A largely hydrophobic protein surface with a few polar groups poses a double problem: a binder must cover the nonpolar side chains closely without stranding the polar ones. The site studied here, on an RsbRD N-terminal domain-containing protein (an RsbT co-antagonist) from the Bacteroidota/Chlorobiota group, was of this kind. All structures and outcomes below were computed, and none was measured in a laboratory.

The target sequence was: MLYQKYIRLVEDHAEQLTKKWSHEVRNNPSTPGYKNIPEKQLNERVYDVFKRLGDYLLQDDPDFRKTAEHFIKLGRERAVEGMKVSEVIYALILERVVIWNFIVEEGIISSTLDLHEALGFYMKINNFFDKAEYFIAKGFESVHLSDIEISGESDVVNKSVDAVMRWFMKKNDYNI

The starting 69-residue minibinder was: MTKKQKIELLEFLMSFLESFGDDDDDIKDAKKILKKYEKKVKNGDVIDEKEFDEDIMSIVDFIFRKNSQ

The predicted pose of the binder on its target:
Amino acid sequence: MLYQKYIRLVEDHAEQLTKKWSHEVRNNPSTPGYKNIPEKQLNERVYDVFKRLGDYLLQDDPDFRKTAEHFIKLGRERAVEGMKVSEVIYALILERVVIWNFIVEEGIISSTLDLHEALGFYMKINNFFDKAEYFIAKGFESVHLSDIEISGESDVVNKSVDAVMRWFMKKNDYNI
Amino acid sequence: MTKKQKIELLEFLMSFLESFGDDDDDIKDAKKILKKYEKKVKNGDVIDEKEFDEDIMSIVDFIFRKNSQ
């Protein structure tokens, strides 16, 4: 609960953050595929992440299955739409950038205790977005390889969760 | 703040300042302050919490000002 105030701040300003992100991806030279997406559609895509940030960060998801199912499905959808994986990942990175810039700009980091808590929050969202980016990429790959190697979404999820568990639990691999 | 929290914060700020990696006198002064506190915390010396807070937040304000160029 040390960073609950930062989660609440983001959720309470989800509409503002959504508009900021949507404007950025439509105008960013690194995300040209977003230029022609209607703003209402962009807003609907990202609003849930900002509005329900606590649900994503604090959910009981010990093997990251819920997160994997969500972002692999999203990656498959974006691939079917003909989007480039690099642009979709860049847009996801911008979600994290928009959150952090907002936290800094709000001026609530006024003491060393506040700063330590804010950095804890930053590490938490980075960990979440790192996984989301990986799962998005696996979703893209699953569409391009589904005829040969991957028979469906469930199989992609299982393999992707296994890979993430090995990476983010690597110090536990030494607990033989 | 606990000893562990102070060390975590000091190490983060030092790592961040190292990313500028240069001869800026203000950066050198900030690193010197961080090293002073890192040594005091590791040695278990008594630290004035108000002075620590002021010195560290001054460095943070400097970082924000430099990034907003």
């Amino acid at each position: 609960m040390l960073y609950q105030k930062y989660i609440r701040l983001v959720e309470d300003h989800a509409e503002q953050l959504t508009k900021k992100w949507s404007h950025e991806v439509r105008n960013n030279p690194s995300t040209p595929g977003y230029k022609n997406i209607p703003e209402k559609q962009l807003n609907e895509r990202v609003y849930d992440v900002f509005k329900r940030l606590g649900d994503y960060l604090l959910q009981d998801d010990p093997d990251f299955r819920k997160t994997a199912e969500h972002f692999i499905k999203l990656g498959r959808e974006r691939a079917v739409e003909g989007m480039k994986v690099s642009e979709v990942i860049y847009a996801l990175i911008l979600e994290r950038v928009v959150i952090w810039n907002f936290i800094v700009e709000e001026g609530i980091i006024s003491s060393t205790l506040d700063l330590h808590e804010a950095l804890g929050f930053y590490m938490k969202i980075n960990n979440f977005f790192d996984k989301a980016e990986y799962f998005i990429a696996k979703g893209f790959e699953s569409v391009h390889l589904s005829d040969i190697e991957i028979s469906g979404e469930s199989d992609v999820v299982n393999k992707s969760v296994d890979a993430v568990m090995r990476w983010f639990m690597k110090k536990n691999d030494y607990n033989i | 703040m606990t000893k562990k929290q102070k060390i975590e914060l000091l190490e983060f700020l030092m790592s961040f300042l190292e990313s500028f990696g240069d001869d800026d006198d203000d950066i050198k002064d900030a690193k010197k302050i961080l090293k002073k506190y890192e040594k005091k915390v590791k040695n278990g010396d008594v630290i004035d919490e108000k002075e620590f807070d002021e010195d560290i937040m001054s460095i943070v304000d400097f970082i924000f000002r430099k990034n907003s160029q």

The binder laid its first and third helices against two helical stretches of the target and the loop between them. Residues numbered 100 or above belong to the target, and all lower numbers to the binder. Each variant was made from, and compared with, the best design so far, termed the template.

The first variant had leucine in place of Phe12, a first-helix residue that lay against Leu119. Predicted binding fell relative to the template. No reliable pose emerged, suggesting that a smaller aliphatic side chain could not stand in for the ring.

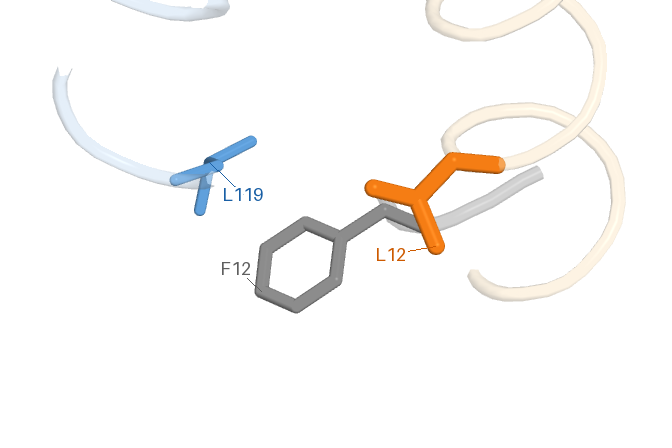
Leucine in place of Phe12 near Leu119, with the old side chain gray, the new one orange and the target blue. Here and below, any dashes link polar atoms that lie close in one sampled model; the discussion ignores those that don't recur across predictions.

Tyrosine was introduced in place of both Met1, in the terminal loop against Thr112, Leu113 and His116, and Phe52, in the third helix against Thr112. The computed effect was inconsequential. Tyr1 hydrogen-bonded to Thr112 and kept Leu113 but lost His116, Tyr52 still met Thr112, and Met57 lost Ser110. Gains and losses may have cancelled.

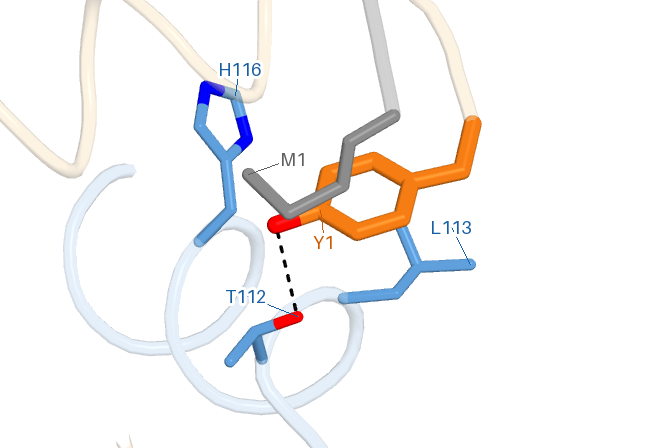
Tyrosine in place of Met1, with Thr112, Leu113 and His116.

Another variant carried leucine in place of Asp53 and glutamate in place of Met57, both in the third helix. Asp53 had touched Ser111 and hydrogen-bonded to the side chain and backbone of Thr112, while Met57 covered Ser110, Ser111 and Thr112. Predicted affinity declined, and the binder could not be placed with confidence. Leucine cannot accept those hydrogen bonds, and glutamate brought charge to a packing position, so either could have been responsible.

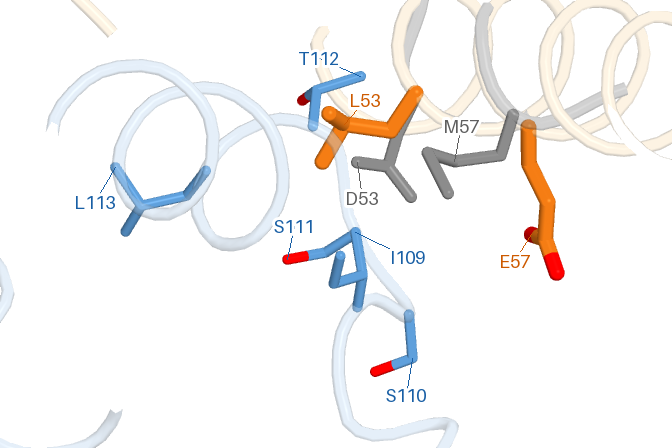
Leucine in place of Asp53 and glutamate in place of Met57, overlaid on the earlier pose beside Ile109 to Leu113.

Tryptophan in place of Phe12, the neighbor of Leu119, was combined with glutamate in place of Asp53, the hydrogen-bond partner of Thr112. The modelled complex appeared more stable, and this variant became the template. Trp12 spanned His116, Leu119, Gly120 and Met123, and Glu53 preserved both hydrogen bonds. Leu9 also gained His116, and Leu13 gained Leu115 and Leu119. The broad indole plausibly filled the space left by Gly120's lack of a side chain, although neither mutation was tested alone.

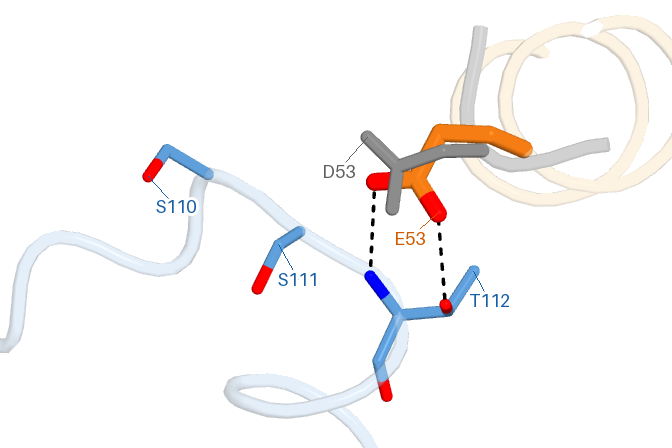
Glutamate in place of Asp53, with Ser110, Ser111 and Thr112.

Alanine was placed in the third helix in place of Val60, which touched Leu115. This binder was predicted to bind far more strongly and became the template. Ala60 retained Leu115, while Met57 now reached Leu115 and Phe64 reached Trp100. Removing the branched side chain probably let the helix settle closer, and alanine also favors helical structure more than valine does.

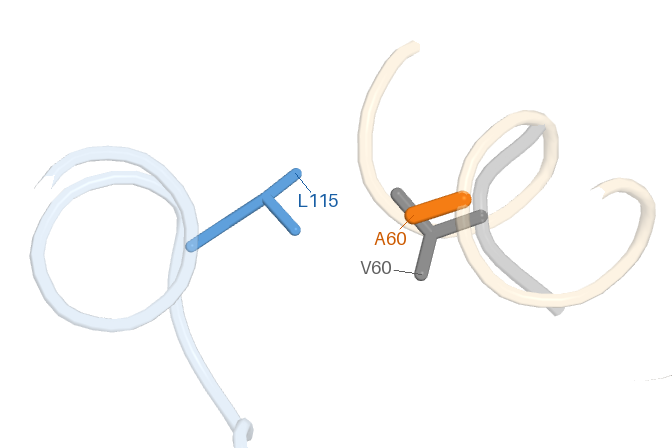
Alanine in place of Val60, with Leu115.

The next variant had phenylalanine in place of Trp12, which stretched from His116 to Met123, and leucine in place of Phe64, which contacted Trp100, Val104, Ile109 and Leu115. Computed binding dropped sharply. Phe12 kept only Leu119 and Met123, and Leu64 only Val104. Both smaller side chains covered less of the target, and their shares of the loss could not be separated.

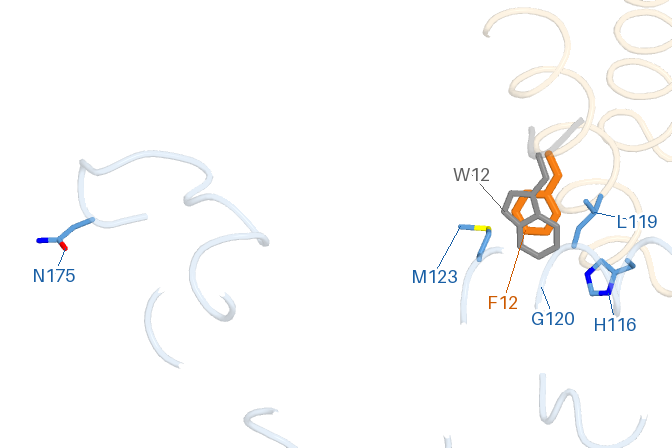
Phenylalanine in place of Trp12, with His116, Leu119, Gly120 and Met123.

Tryptophan was tried in place of Leu9, a first-helix residue set against Thr112, Leu115 and His116. The prediction judged it highly detrimental. No dependable pose was found, perhaps because the indole was too large for a space fitted to leucine.

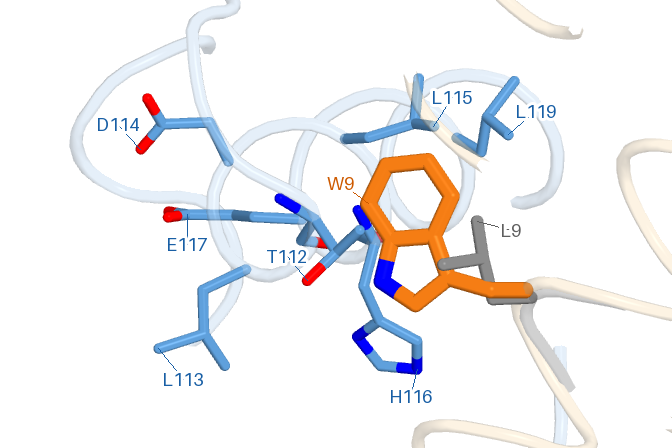
Tryptophan in place of Leu9, overlaid on the earlier pose near Thr112, Leu115, His116 and Leu119.

Glycine in place of Leu9 removed the side chain from those same three partners. Predicted affinity declined steeply. Gly9 only grazed His116 and Leu119, so it likely left a cavity, besides making the helix more flexible.

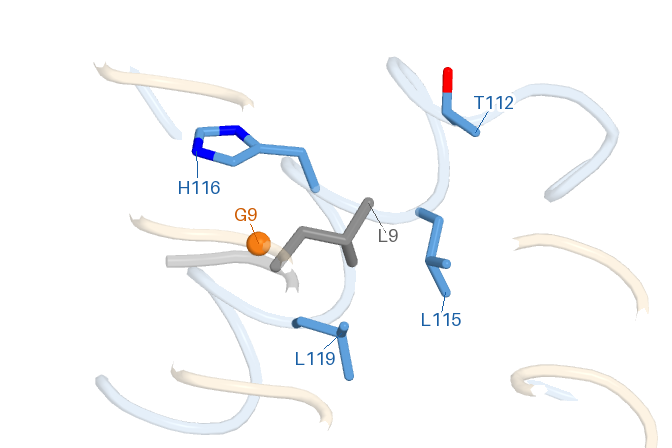
Glycine in place of Leu9, with Thr112, Leu115, His116 and Leu119.

Tyrosine in place of Phe16, which lay in the first helix against Trp100, Leu119 and Tyr122, was paired with aspartate in place of Asn67, a third-helix residue without steady target contact. The computed complex appeared more stable, and both mutations were carried into the template. Tyr16 kept all three partners and added a hydrogen bond to Trp100, whereas Asp67 merely brushed Trp100. The new hydroxyl offered the readier explanation, but no variant isolated it.

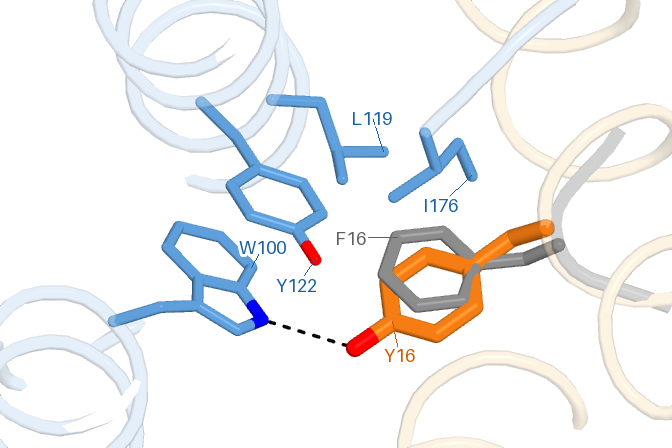
Tyrosine in place of Phe16, with Trp100, Leu119 and Tyr122.

Valine in place of Trp12 and serine in place of Met57 shortened the side chains covering, respectively, the His116 to Met123 patch and Ser110, Ser111, Thr112 and Leu115. This binder was expected to bind far less strongly. Its position was uncertain, consistent with lost packing on both helices.

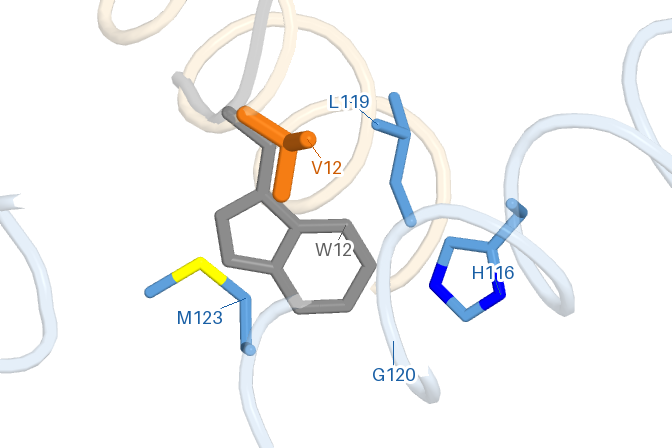
Valine in place of Trp12, overlaid on the earlier pose with His116, Leu119, Gly120 and Met123.

Phenylalanine was introduced in place of Met1, which rested on Thr112, Leu113 and His116. Predicted binding fell far below that of the template, and no credible pose was obtained. The contacts did not explain this, since the similar tyrosine had been tolerated, albeit in an earlier template and alongside another mutation.

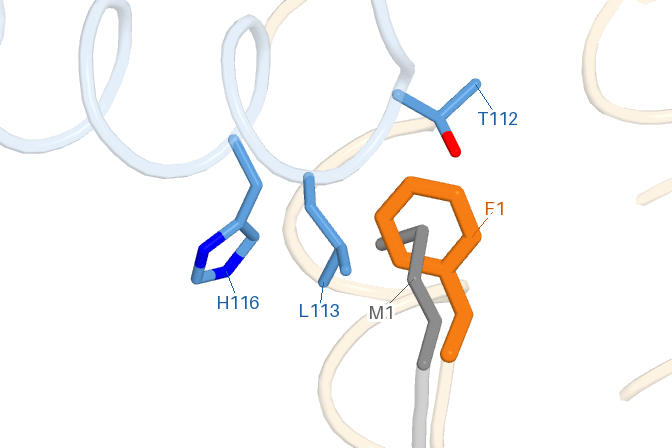
Phenylalanine in place of Met1, overlaid on the earlier pose with Thr112, Leu113 and His116.

Histidine in place of Leu9 presented a polar ring to Thr112, Leu115 and His116. The computed verdict was strongly detrimental, and the model settled on no trustworthy arrangement. Together with tryptophan and glycine, this suggested that the position depended on both the size and the nonpolar character of leucine.

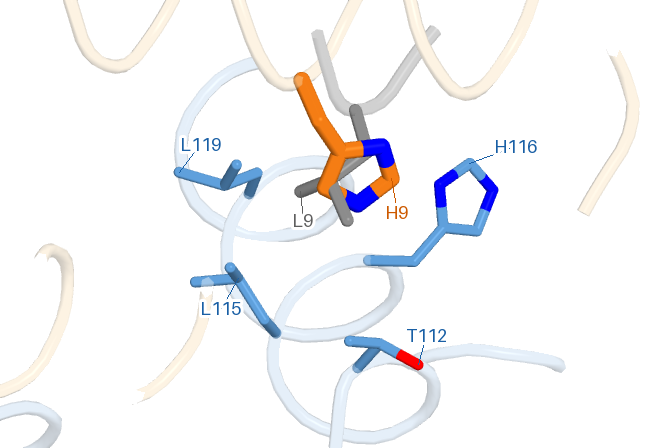
Histidine in place of Leu9, with Thr112, Leu115, His116 and Leu119.

A further variant had methionine in place of Phe52, which touched Thr112, and arginine in place of Met57, which covered Ser110 to Thr112 and Leu115. Modelled affinity declined. Met52 made no steady contact, and Arg57 traded its packing for a hydrogen bond to the Ile109 backbone. Met1 also lost Leu113, Leu9 lost Thr112, and Glu53 lost its bond to the Thr112 backbone. The new polar contact apparently could not offset the loosening around Thr112.

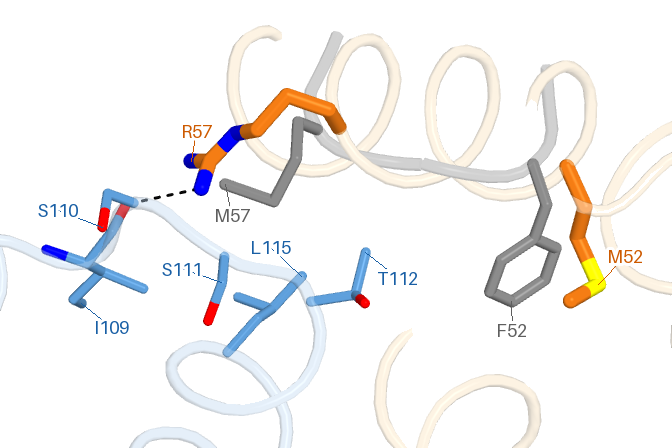
Methionine in place of Phe52 and arginine in place of Met57, with Ile109 to Thr112 and Leu115.

Valine in place of Trp12, over His116 to Met123, was also combined with tyrosine in place of Met57, over the target loop and Leu115. The predicted complex appeared much less stable. The binder adopted a different pose, with Val12 scarcely reaching Leu115 and Tyr57 hydrogen-bonding to His116 and lying on His116, Leu119, Gly120 and Met123. That an aromatic ring took over the vacated patch suggested that this surface suited one, though the rearrangement did not compensate.

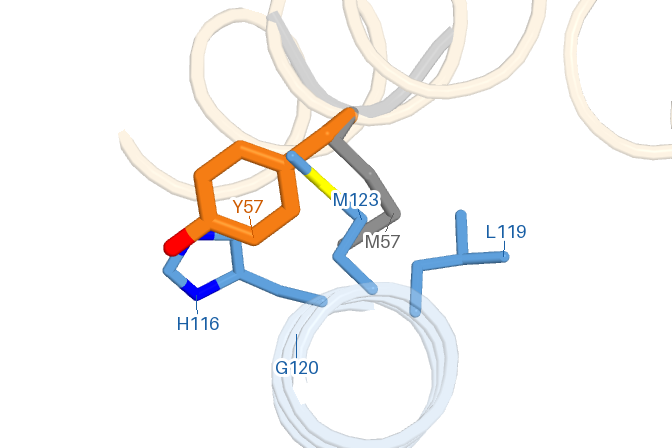
Tyrosine in place of Met57, with His116, Leu119, Gly120 and Met123 and the earlier binder overlaid on the new pose.

Glutamine in place of Tyr16, which bonded to Trp100 and packed against it, Leu119 and Tyr122, was accompanied by valine in place of Ile63, a third-helix residue with no steady target contact. This binder was predicted to bind less strongly. Gln16 only skimmed Tyr122, and Val63 remained unengaged. Trp12 shifted to Trp100, Leu115 and Tyr122, abandoning His116, Gly120 and Met123, possibly because it moved into the space left by the tyrosine ring.

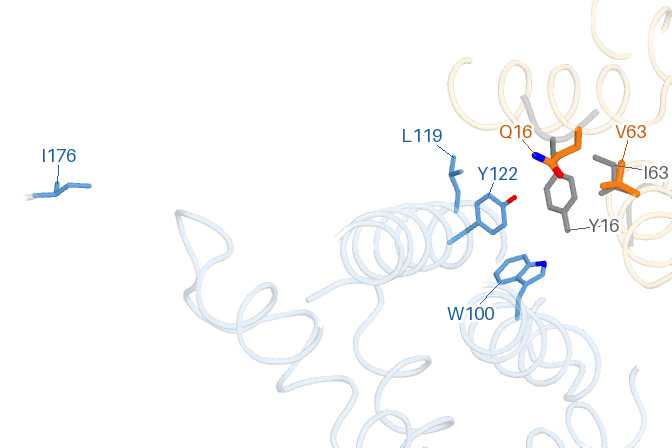
Glutamine in place of Tyr16 and valine in place of Ile63, with Trp100, Leu119 and Tyr122.

Tryptophan in place of Leu9, against Thr112, Leu115 and His116, was joined by tyrosine in place of Leu13, one turn along and against Leu115 and Leu119. Computed binding fell steeply, with no well-defined pose. Crowding was a likely cause, but Trp9 alone had been highly unfavorable, so little could be inferred about Tyr13.

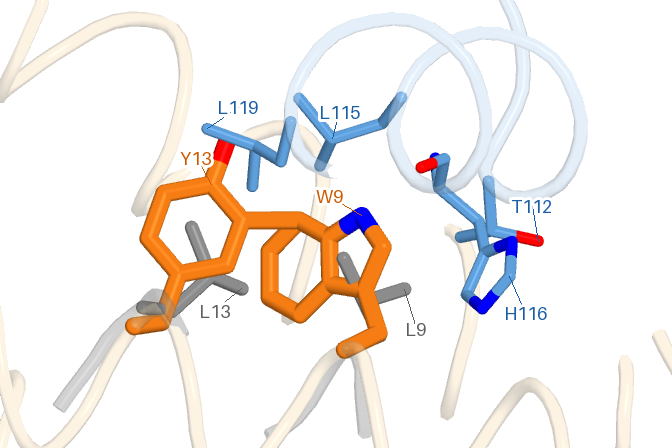
Tryptophan in place of Leu9 and tyrosine in place of Leu13, overlaid on the earlier pose with Thr112, Leu115, His116 and Leu119.

The best design overall carried Trp12, Tyr16, Glu53, Ala60 and Asp67. It had a confidently modelled interface and was predicted to bind far better than the starting design.

Its sequence was: MTKKQKIELLEWLMSYLESFGDDDDDIKDAKKILKKYEKKVKNGDVIDEKEFEEDIMSIADFIFRKDSQ

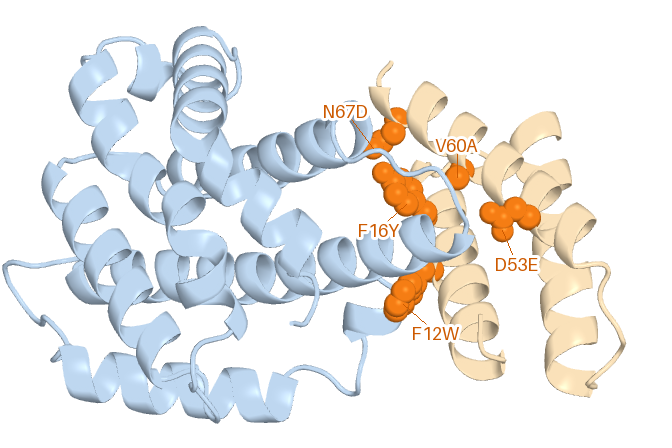
The final complex, with the target pale blue, the binder pale orange and the mutated side chains as orange spheres.

The predictions favored nonpolar packing matched in size to each part of the target. On the first helix, this meant leucine at position 9 against Thr112, Leu115 and His116, tryptophan at 12 across Leu119, Gly120 and Met123, and tyrosine at 16 bonded to Trp100, with Leu13 and the Glu8 hydrogen bond to His116 retained. On the third, it meant a carboxylate at 53 for Thr112, methionine at 57 over the loop, a small residue at 60 facing Leu115, and phenylalanine at 64 reaching Trp100 and Val104. The evidence was most direct at positions 9 and 60, where single mutations isolated the effects. The predictions disfavored bulky, polar or absent side chains at 9, smaller ones at 12, and phenylalanine at 1, as well as paired mutations that removed the rings at 16, 52 or 64 or replaced Met57.